# Shaping a minibinder against RecX

The starting design is a 77-residue minibinder with three helices, and the prediction finds no convincing way to seat it on its target, the regulatory protein RecX from Acidobacteriota. Every structure and outcome here is a prediction model's view, not a lab measurement.

Target sequence: MDKPSRRPSDPLQAALGMLARRPYSVAEMRRALERKFGGGAPVRAAVARLRELGYLDDKKFAALYASSLARNRAFGRHRIRRELKAKLVDYKYIEPALGQAFEEVDERELLERALAKKIKTLRRPVTPARIYSLCQSLMRQGFRSDDIMKAVRSRPELKPGAEEVDPEALDEDKE

Starting binder: NEEDKKFADYAEKKQKEYVKKGVMTKKEIDKFLIPLDNFKDLVQDPDNDSEEDKELIKKLKKELEKLIKKFNKKLAQ

Backbone model:
Amino acid sequence: MDKPSRRPSDPLQAALGMLARRPYSVAEMRRALERKFGGGAPVRAAVARLRELGYLDDKKFAALYASSLARNRAFGRHRIRRELKAKLVDYKYIEPALGQAFEEVDERELLERALAKKIKTLRRPVTPARIYSLCQSLMRQGFRSDDIMKAVRSRPELKPGAEEVDPEALDEDKE
Amino acid sequence: NEEDKKFADYAEKKQKEYVKKGVMTKKEIDKFLIPLDNFKDLVQDPDNDSEEDKELIKKLKKELEKLIKKFNKKLAQ
Repeated sequence: MDKPSRRPSDPLQAALGMLARRPYSVAEMRRALERKFGGGAPVRAAVARLRELGYLDDKKFAALYASSLARNRAFGRHRIRRELKAKLVDYKYIEPALGQAFEEVDERELLERALAKKIKTLRRPVTPARIYSLCQSLMRQGFRSDDIMKAVRSRPELKPGAEEVDPEALDEDKE
Repeated sequence: NEEDKKFADYAEKKQKEYVKKGVMTKKEIDKFLIPLDNFKDLVQDPDNDSEEDKELIKKLKKELEKLIKKFNKKLAQ
């Protein structure tokens, strides 16, 4: 045979290739394989085998993903928690992963760097509405509203508008 | 996406026009700028691709369209 035949690769081989590029949660891998190969016994068997061999491990996944999000995306704790929940990681792995990620990455420093970056592109004039929008952006990035307000109010260049922003209004957008 | 970025630019131009033409109160300026700034923040970063982000982008675009319609009507008066 002069040319490779066209046949589907099996789910296990596909998953190993995917895992070579990055880690996956069990649920994320299952969904990806189901999309490629359909639901059924071959995908279930591949996932079970990958768990048995240690290639899928939600405890390890949570720790690695949280660290990556904190270090490379500069996400705060609340955003990382949401990202892990979206990967269907068991709650018992989420909080330890957050703690571990922020042992090496200072969340307060991430907030200050994110705030400095937002200030550089902040439109003039600096009004309470623009400060409110800046705070909402930092909340989407995962920082606590109390920490955000403290950081924003400590900046003299923001002070007139920042003092008029209602912290309770920011908490109402939290879900 | 590119269409949402173009809409952000369009909405910003309209807001500046409304202020220049004197059809916005200070309170109305704030009510326009908050959804505008959040919309721009969301659409600038392609990593804002979660379902939550997509729903918020849609909601903010709809809100801005309503505001633009309102102030276009004021300009016609």

Each round mutates the best design so far, and its mutations carry forward only if the variant ranks higher.

## Helix 2 and its neighbors

Round 1 swaps in I34Y, K40W and D41Q, which is predicted to leave a weaker binder. Helix 2 gains aromatic bulk and loses charged side chains, but neither version docks reliably, so contacts cannot explain the drop. The starting design stays.

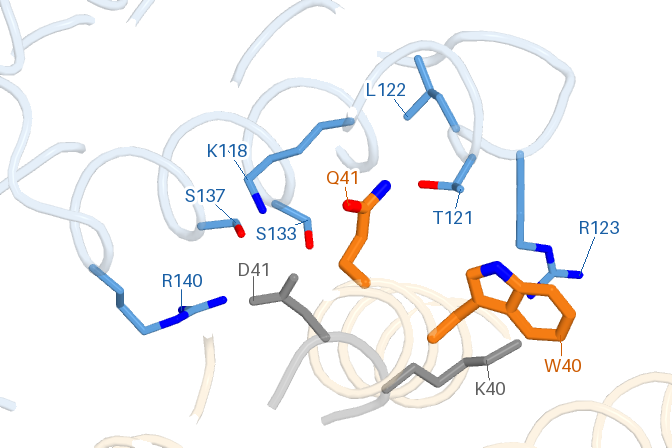
D41Q and K40W near target K118, R123 and R140, with old side chains gray, new ones orange and target residues blue. These views use one predicted model apiece and draw its polar contacts as dashes; the text follows the consensus of the predictions, so the two can differ.

Round 2 tries L33V and N38W in helix 2 with E52Y in helix 3, and the prediction flags a loss of affinity. Again there is no trustworthy pose to interpret, and the mutations are dropped.

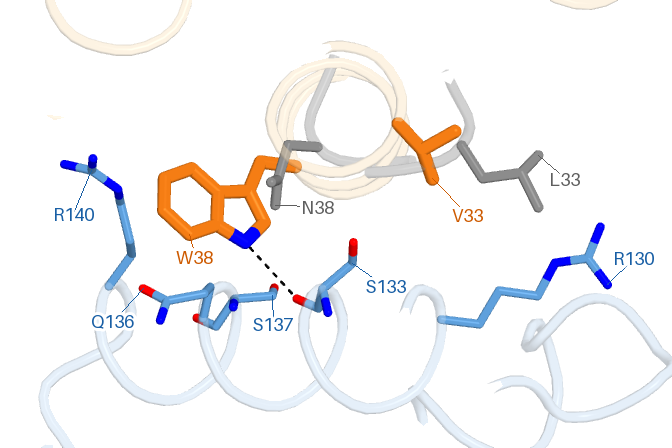
N38W and L33V beside target R130, S133, Q136 and R140.

## The loop and helix 1

For N48W in round 3, the model expects binding to rise. The binder now takes a definite pose, with W48, in the loop between helices 2 and 3, resting against target R79 and Q141. Tryptophan's broad ring suits such long side chains and may help settle the loop. N48W is kept.

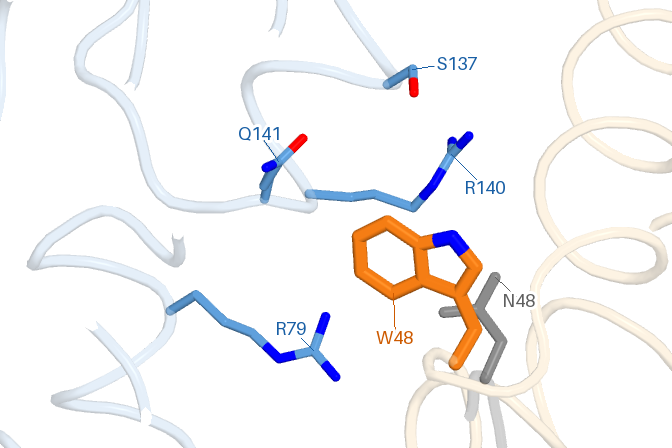
N48W with target R79, S137, R140 and Q141.

With E12K in round 4, the binder likely ranks far below the best design so far. In helix 1, E12 forms a salt bridge with target R123. Lysine turns that attraction into repulsion, a plausible reason the pose becomes uncertain. E12 stays.

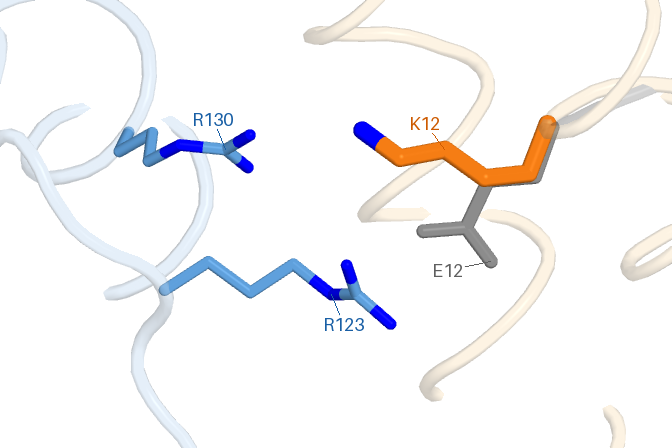
E12K laid onto the earlier design's pose, near target R123 and R130.

## Along the face of helix 2

Round 5 assesses D30Y, I34R and N38Y, and the variant is predicted to underperform badly. Beforehand, binder D30 lies against target A129, binder I34 against target A129 and Y132, and binder N38 hydrogen-bonds to target Q136 and R140. Afterward, no reliable pose remains. Larger side chains may crowd this face, and arginine brings positive charge to an already basic surface, but the blame cannot be divided. None is kept.

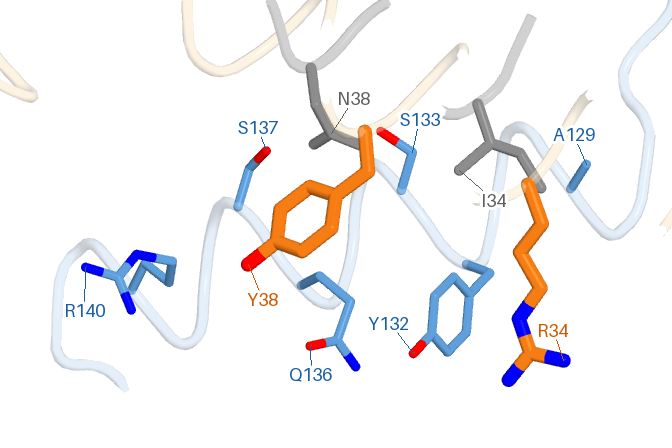
N38Y and I34R facing target A129, Y132, Q136 and R140.

Swapping in L33Y, L42D and E52S in round 6 is expected to leave a much weaker binder. Binder L33 only grazes target R130 and S133, while binder L42 leans on target R140 and binder E52 pairs with target R82. The variant has no clear placement and is discarded. Lost packing, the lost salt bridge or tyrosine's bulk could each contribute.

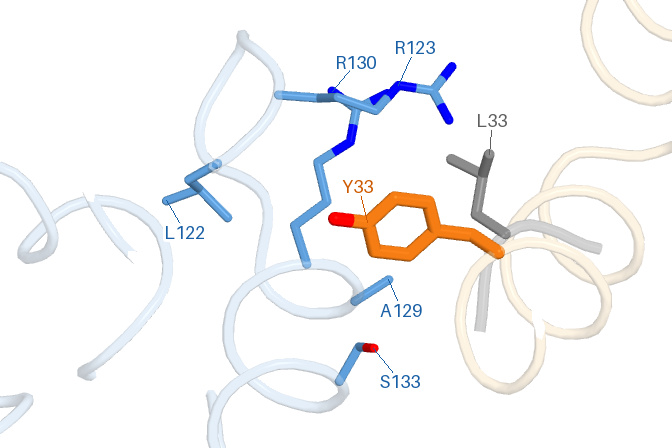
L33Y among target R123, A129, R130 and S133.

Round 7 brings D37E, K40Y and D47E, flagged by the model as making little difference to affinity. The longer E37 keeps its predecessor's salt bridge to target R130 and also reaches target R123. Binder Y40 lies against that same R123, where lysine had put a like charge. Binder E47 adds a salt bridge and a backbone hydrogen bond to its position's contact with target R73.

Meanwhile, binder N38 trades its hydrogen bond to target R140 for one to target S133. The contacts look richer, yet the ranking is about the same, so the mutations are left behind.

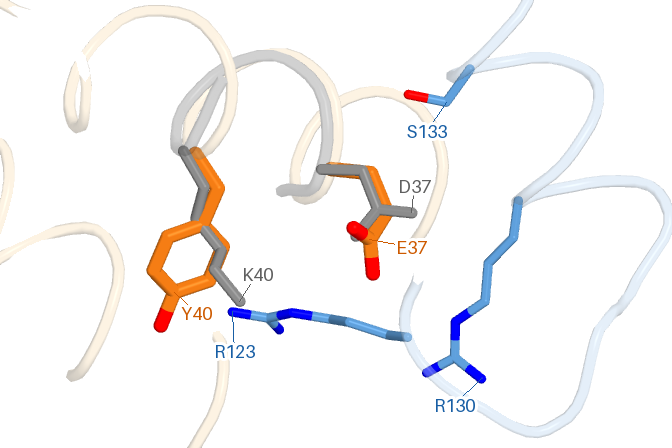
D37E and K40Y with target R123, R130 and S133.

For I34T in round 8, the model expects binding to fall sharply. I34 sits against target A129 and Y132, a nonpolar patch amid charged residues. Threonine is similarly branched but smaller and more polar, and with it the binder no longer docks convincingly. This suggests that the patch needs hydrophobic cover, and I34 stays.

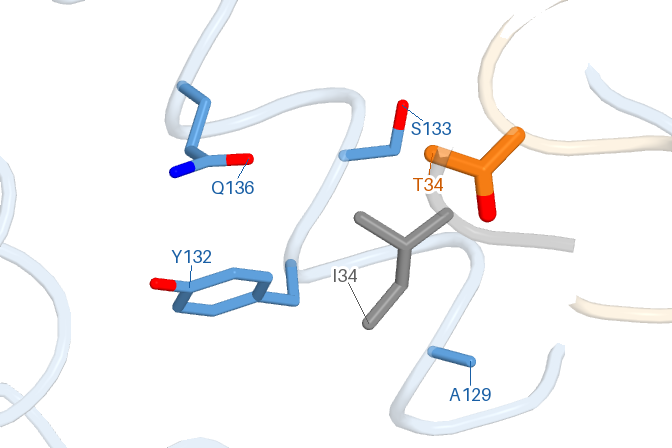
I34T opposite target A129, Y132, S133 and Q136.

With L33I in round 9, the binder is predicted to rank above the best design so far. Leucine only brushes target R130 and S133, whereas isoleucine settles against R130. The two are the same size, so the benefit probably comes from shape: branching nearer the backbone may fit the arginine's hydrocarbon stem better. L33I carries forward.

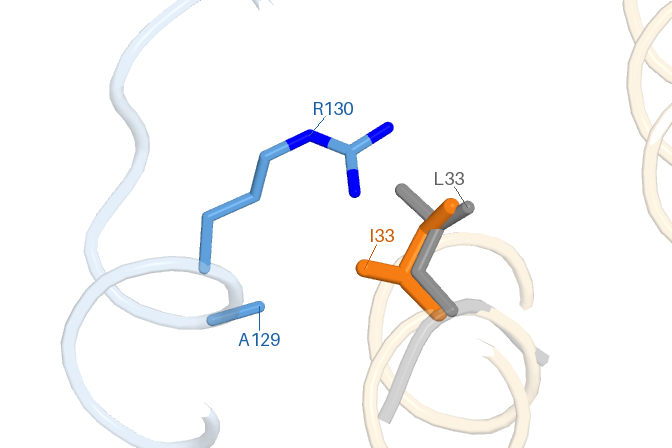
L33I next to target A129 and R130.

## The flanking helices

Round 10 assesses L56F in helix 3, and the computed result falls far short of the best design so far. Leucine hardly reaches target R140, phenylalanine presses against it, and binder D37 gains a salt bridge to target R123. These contacts do not explain the loss. The ring might disturb the packing between the binder's own helices, but that is a guess. L56 stays.

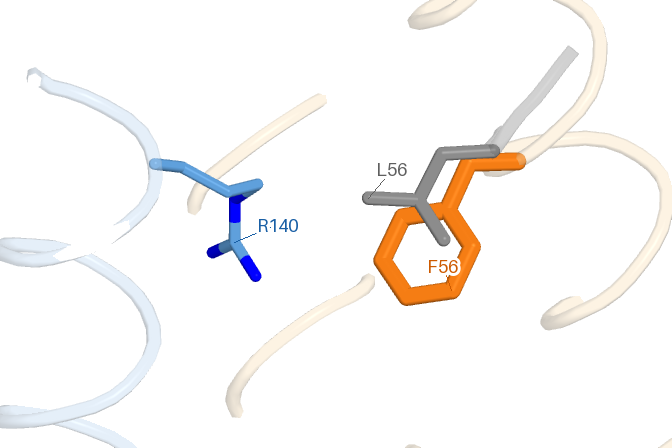
L56F beside target R140.

Round 11 swaps Q15E, K16E and Y18L into helix 1, giving a binder predicted to be stronger. Q15 has no lasting target contact, but E15 forms a salt bridge with target R123. Binder K16 holds a positive charge near that arginine, while E16 touches it lightly. Position 18 stays off the target with either residue.

Elsewhere, binder D37 shifts its salt bridge from target R130 to R123, and binder W48 loses contact with target F75. Better charge matching around R123 is the likeliest explanation, although no mutation is tested alone. All three are kept.

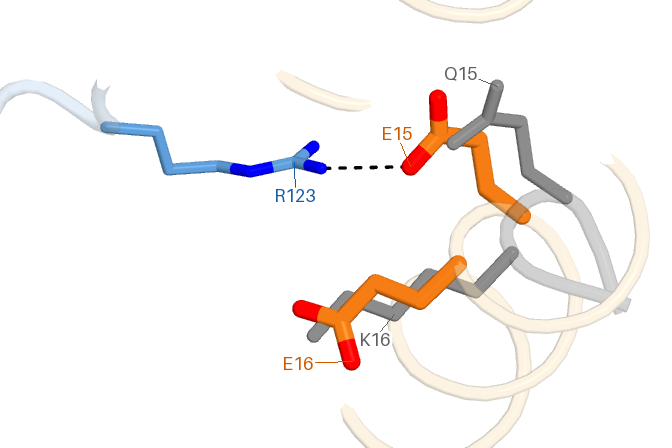
Q15E and K16E around target R123.

## Around the loop

Round 12 combines P35A, Q44D and W48N, and the forecast is little change in affinity. Positions 35 and 44, in helix 2, make no consistent target contact before or after. Binder W48 lies against target R79, R140 and Q141, whereas N48 just skims target R79. Binder D37 gains a hydrogen bond to target S133. The tryptophan seems dispensable by now, but a tie leaves it in place.

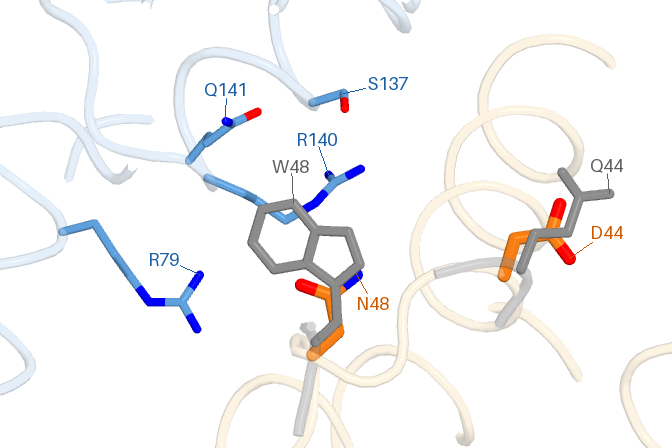
W48N and Q44D with target R79, S137, R140 and Q141.

For W48N, I57T and N72D in round 13, the model expects binding to rise. Again the tryptophan's packing goes, leaving N48 in faint contact with target R140. This time the neighboring loop residues engage: binder D47 meets target F75 and makes a backbone hydrogen bond to target R79, and binder D49 forms a salt bridge with that arginine. Binder D37 loses its bridge to target R123.

A smaller residue at 48 may let the acidic loop move closer. Yet round 12 includes the same reversal without a gain, so I57T and N72D in helix 3 may matter indirectly, though neither position makes steady contact with the target. All three carry forward.

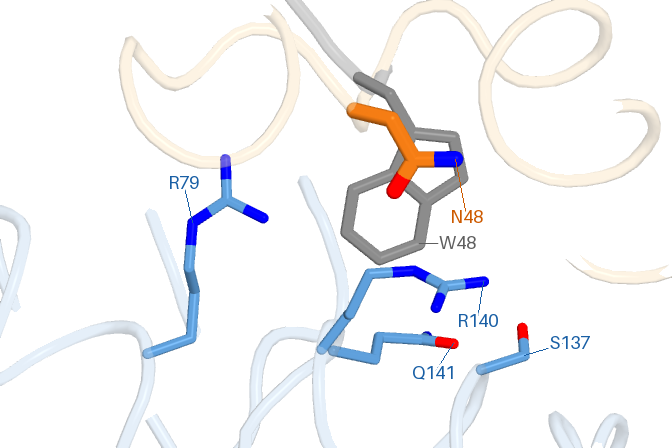
W48N near target R79, S137, R140 and Q141.

## Facing target R123 and A129

With E16K, I29E and D30A in round 14, the binder likely ranks alongside the best design so far. Position 16 only brushes target R123 with either charge, and position 29 stays out of contact. Alanine at 30 loosens the contact with target A129, and binder E12 stops packing against target R123. The mutated positions appear tolerant, unless their effects cancel. The variant is not adopted.

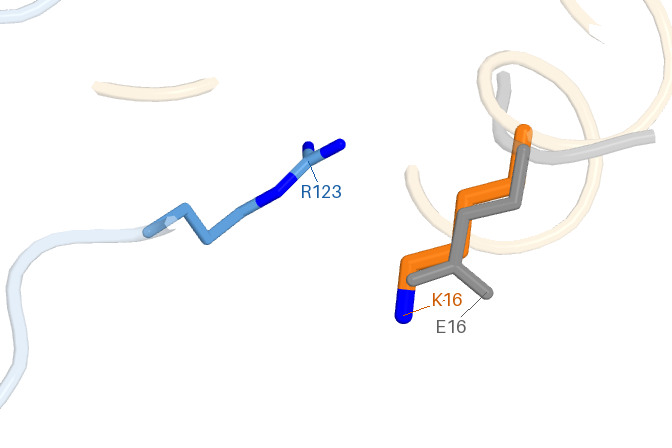
E16K alongside target R123.

Round 15 assesses D30F, I33Q and N48Y, and the binder is expected to underperform. F30 extends its position's contact from target A129 to P128. Binder Q33 still meets target A129 and hydrogen-bonds to target T127, but gives up isoleucine's packing against target R130. Binder Y48 lies more fully against target R140 and hydrogen-bonds to the backbone of target S137.

Binder D37 gains a salt bridge to target R123 and binder D47 a backbone hydrogen bond to target R73, while binder D49 loses its bridge to target R79. The losses at positions 33 and 49 may outweigh the additions. The mutations are dropped.

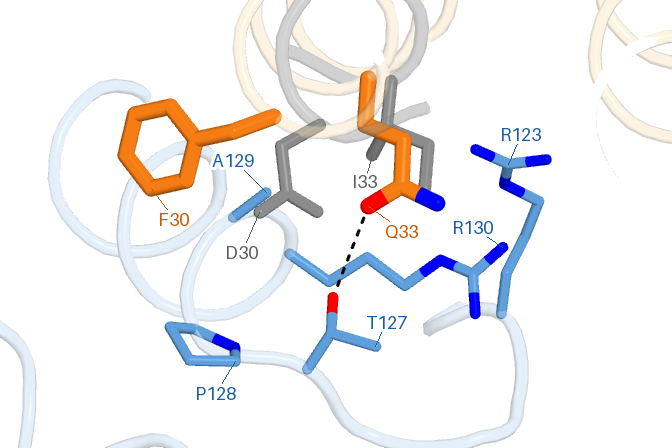
I33Q and D30F with target T127, P128, A129 and R130.

## Where helix 2 meets the loop

Swapping in D41V, D47V and S50I in round 16 is predicted to leave a far weaker binder. D41 forms salt bridges with target K118 and R140 and a hydrogen bond with target S137. Binder D47 pairs with target R73 and also contacts target F75 and R79, while binder S50 only grazes target R79 and E83. With hydrophobic replacements, the pose becomes unreliable. Valine cannot replace a carboxylate's interactions, so the missing aspartates are the likely cause, though neither is isolated. None of the mutations is kept.

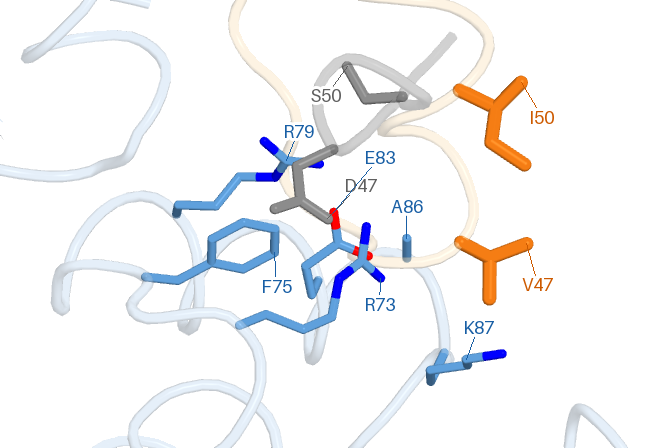
D47V and S50I laid onto the earlier design's pose, near target R73, F75, R79 and E83.

## The whole interface

The best design overall comes from round 13. It carries Q15E, K16E, Y18L, L33I, I57T and N72D, with position 48 back to asparagine. Its predicted interface is confident, and it ranks far above the start.

Final binder: NEEDKKFADYAEKKEEELVKKGVMTKKEIDKFIIPLDNFKDLVQDPDNDSEEDKELTKKLKKELEKLIKKFDKKLAQ

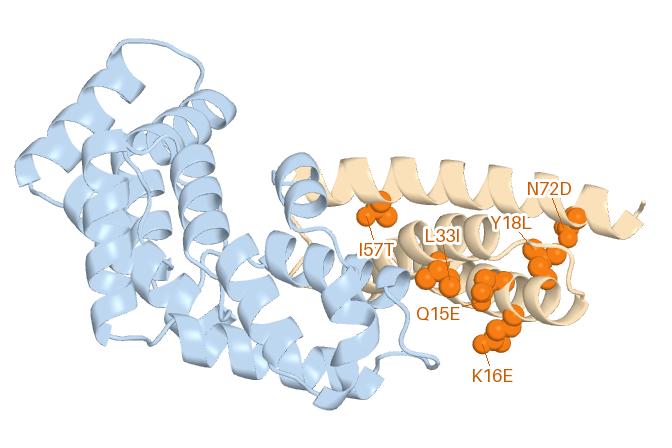
The final complex, with the target pale blue, the binder pale orange and side chains that differ from the start as orange spheres.

On this arginine-rich face of RecX, the predictions favor acidic side chains around a small hydrophobic center. Binder E12 and E15 pair with target R123, and binder D41 with target K118 and R140. Binder D47, D49 and D53 meet the target's R73 and R79 region.

At the center, they favor isoleucine at binder positions 33 and 34, covering target A129, R130 and Y132. Nearby, polar N38 on the binder hydrogen-bonds to target Q136 and R140, and the binder's nonpolar L42 rests against that arginine. Tryptophan at 48 helps the unsettled starting design, but the final loop does without it.

The predictions argue against a positive charge at binder position 12, a small polar residue at 34 and phenylalanine at 56. Less directly, the grouped mutations warn against stripping the acids from 41 and 47 or adding bulk at 34 and 38. Extra contacts alone are no promise of better predicted binding.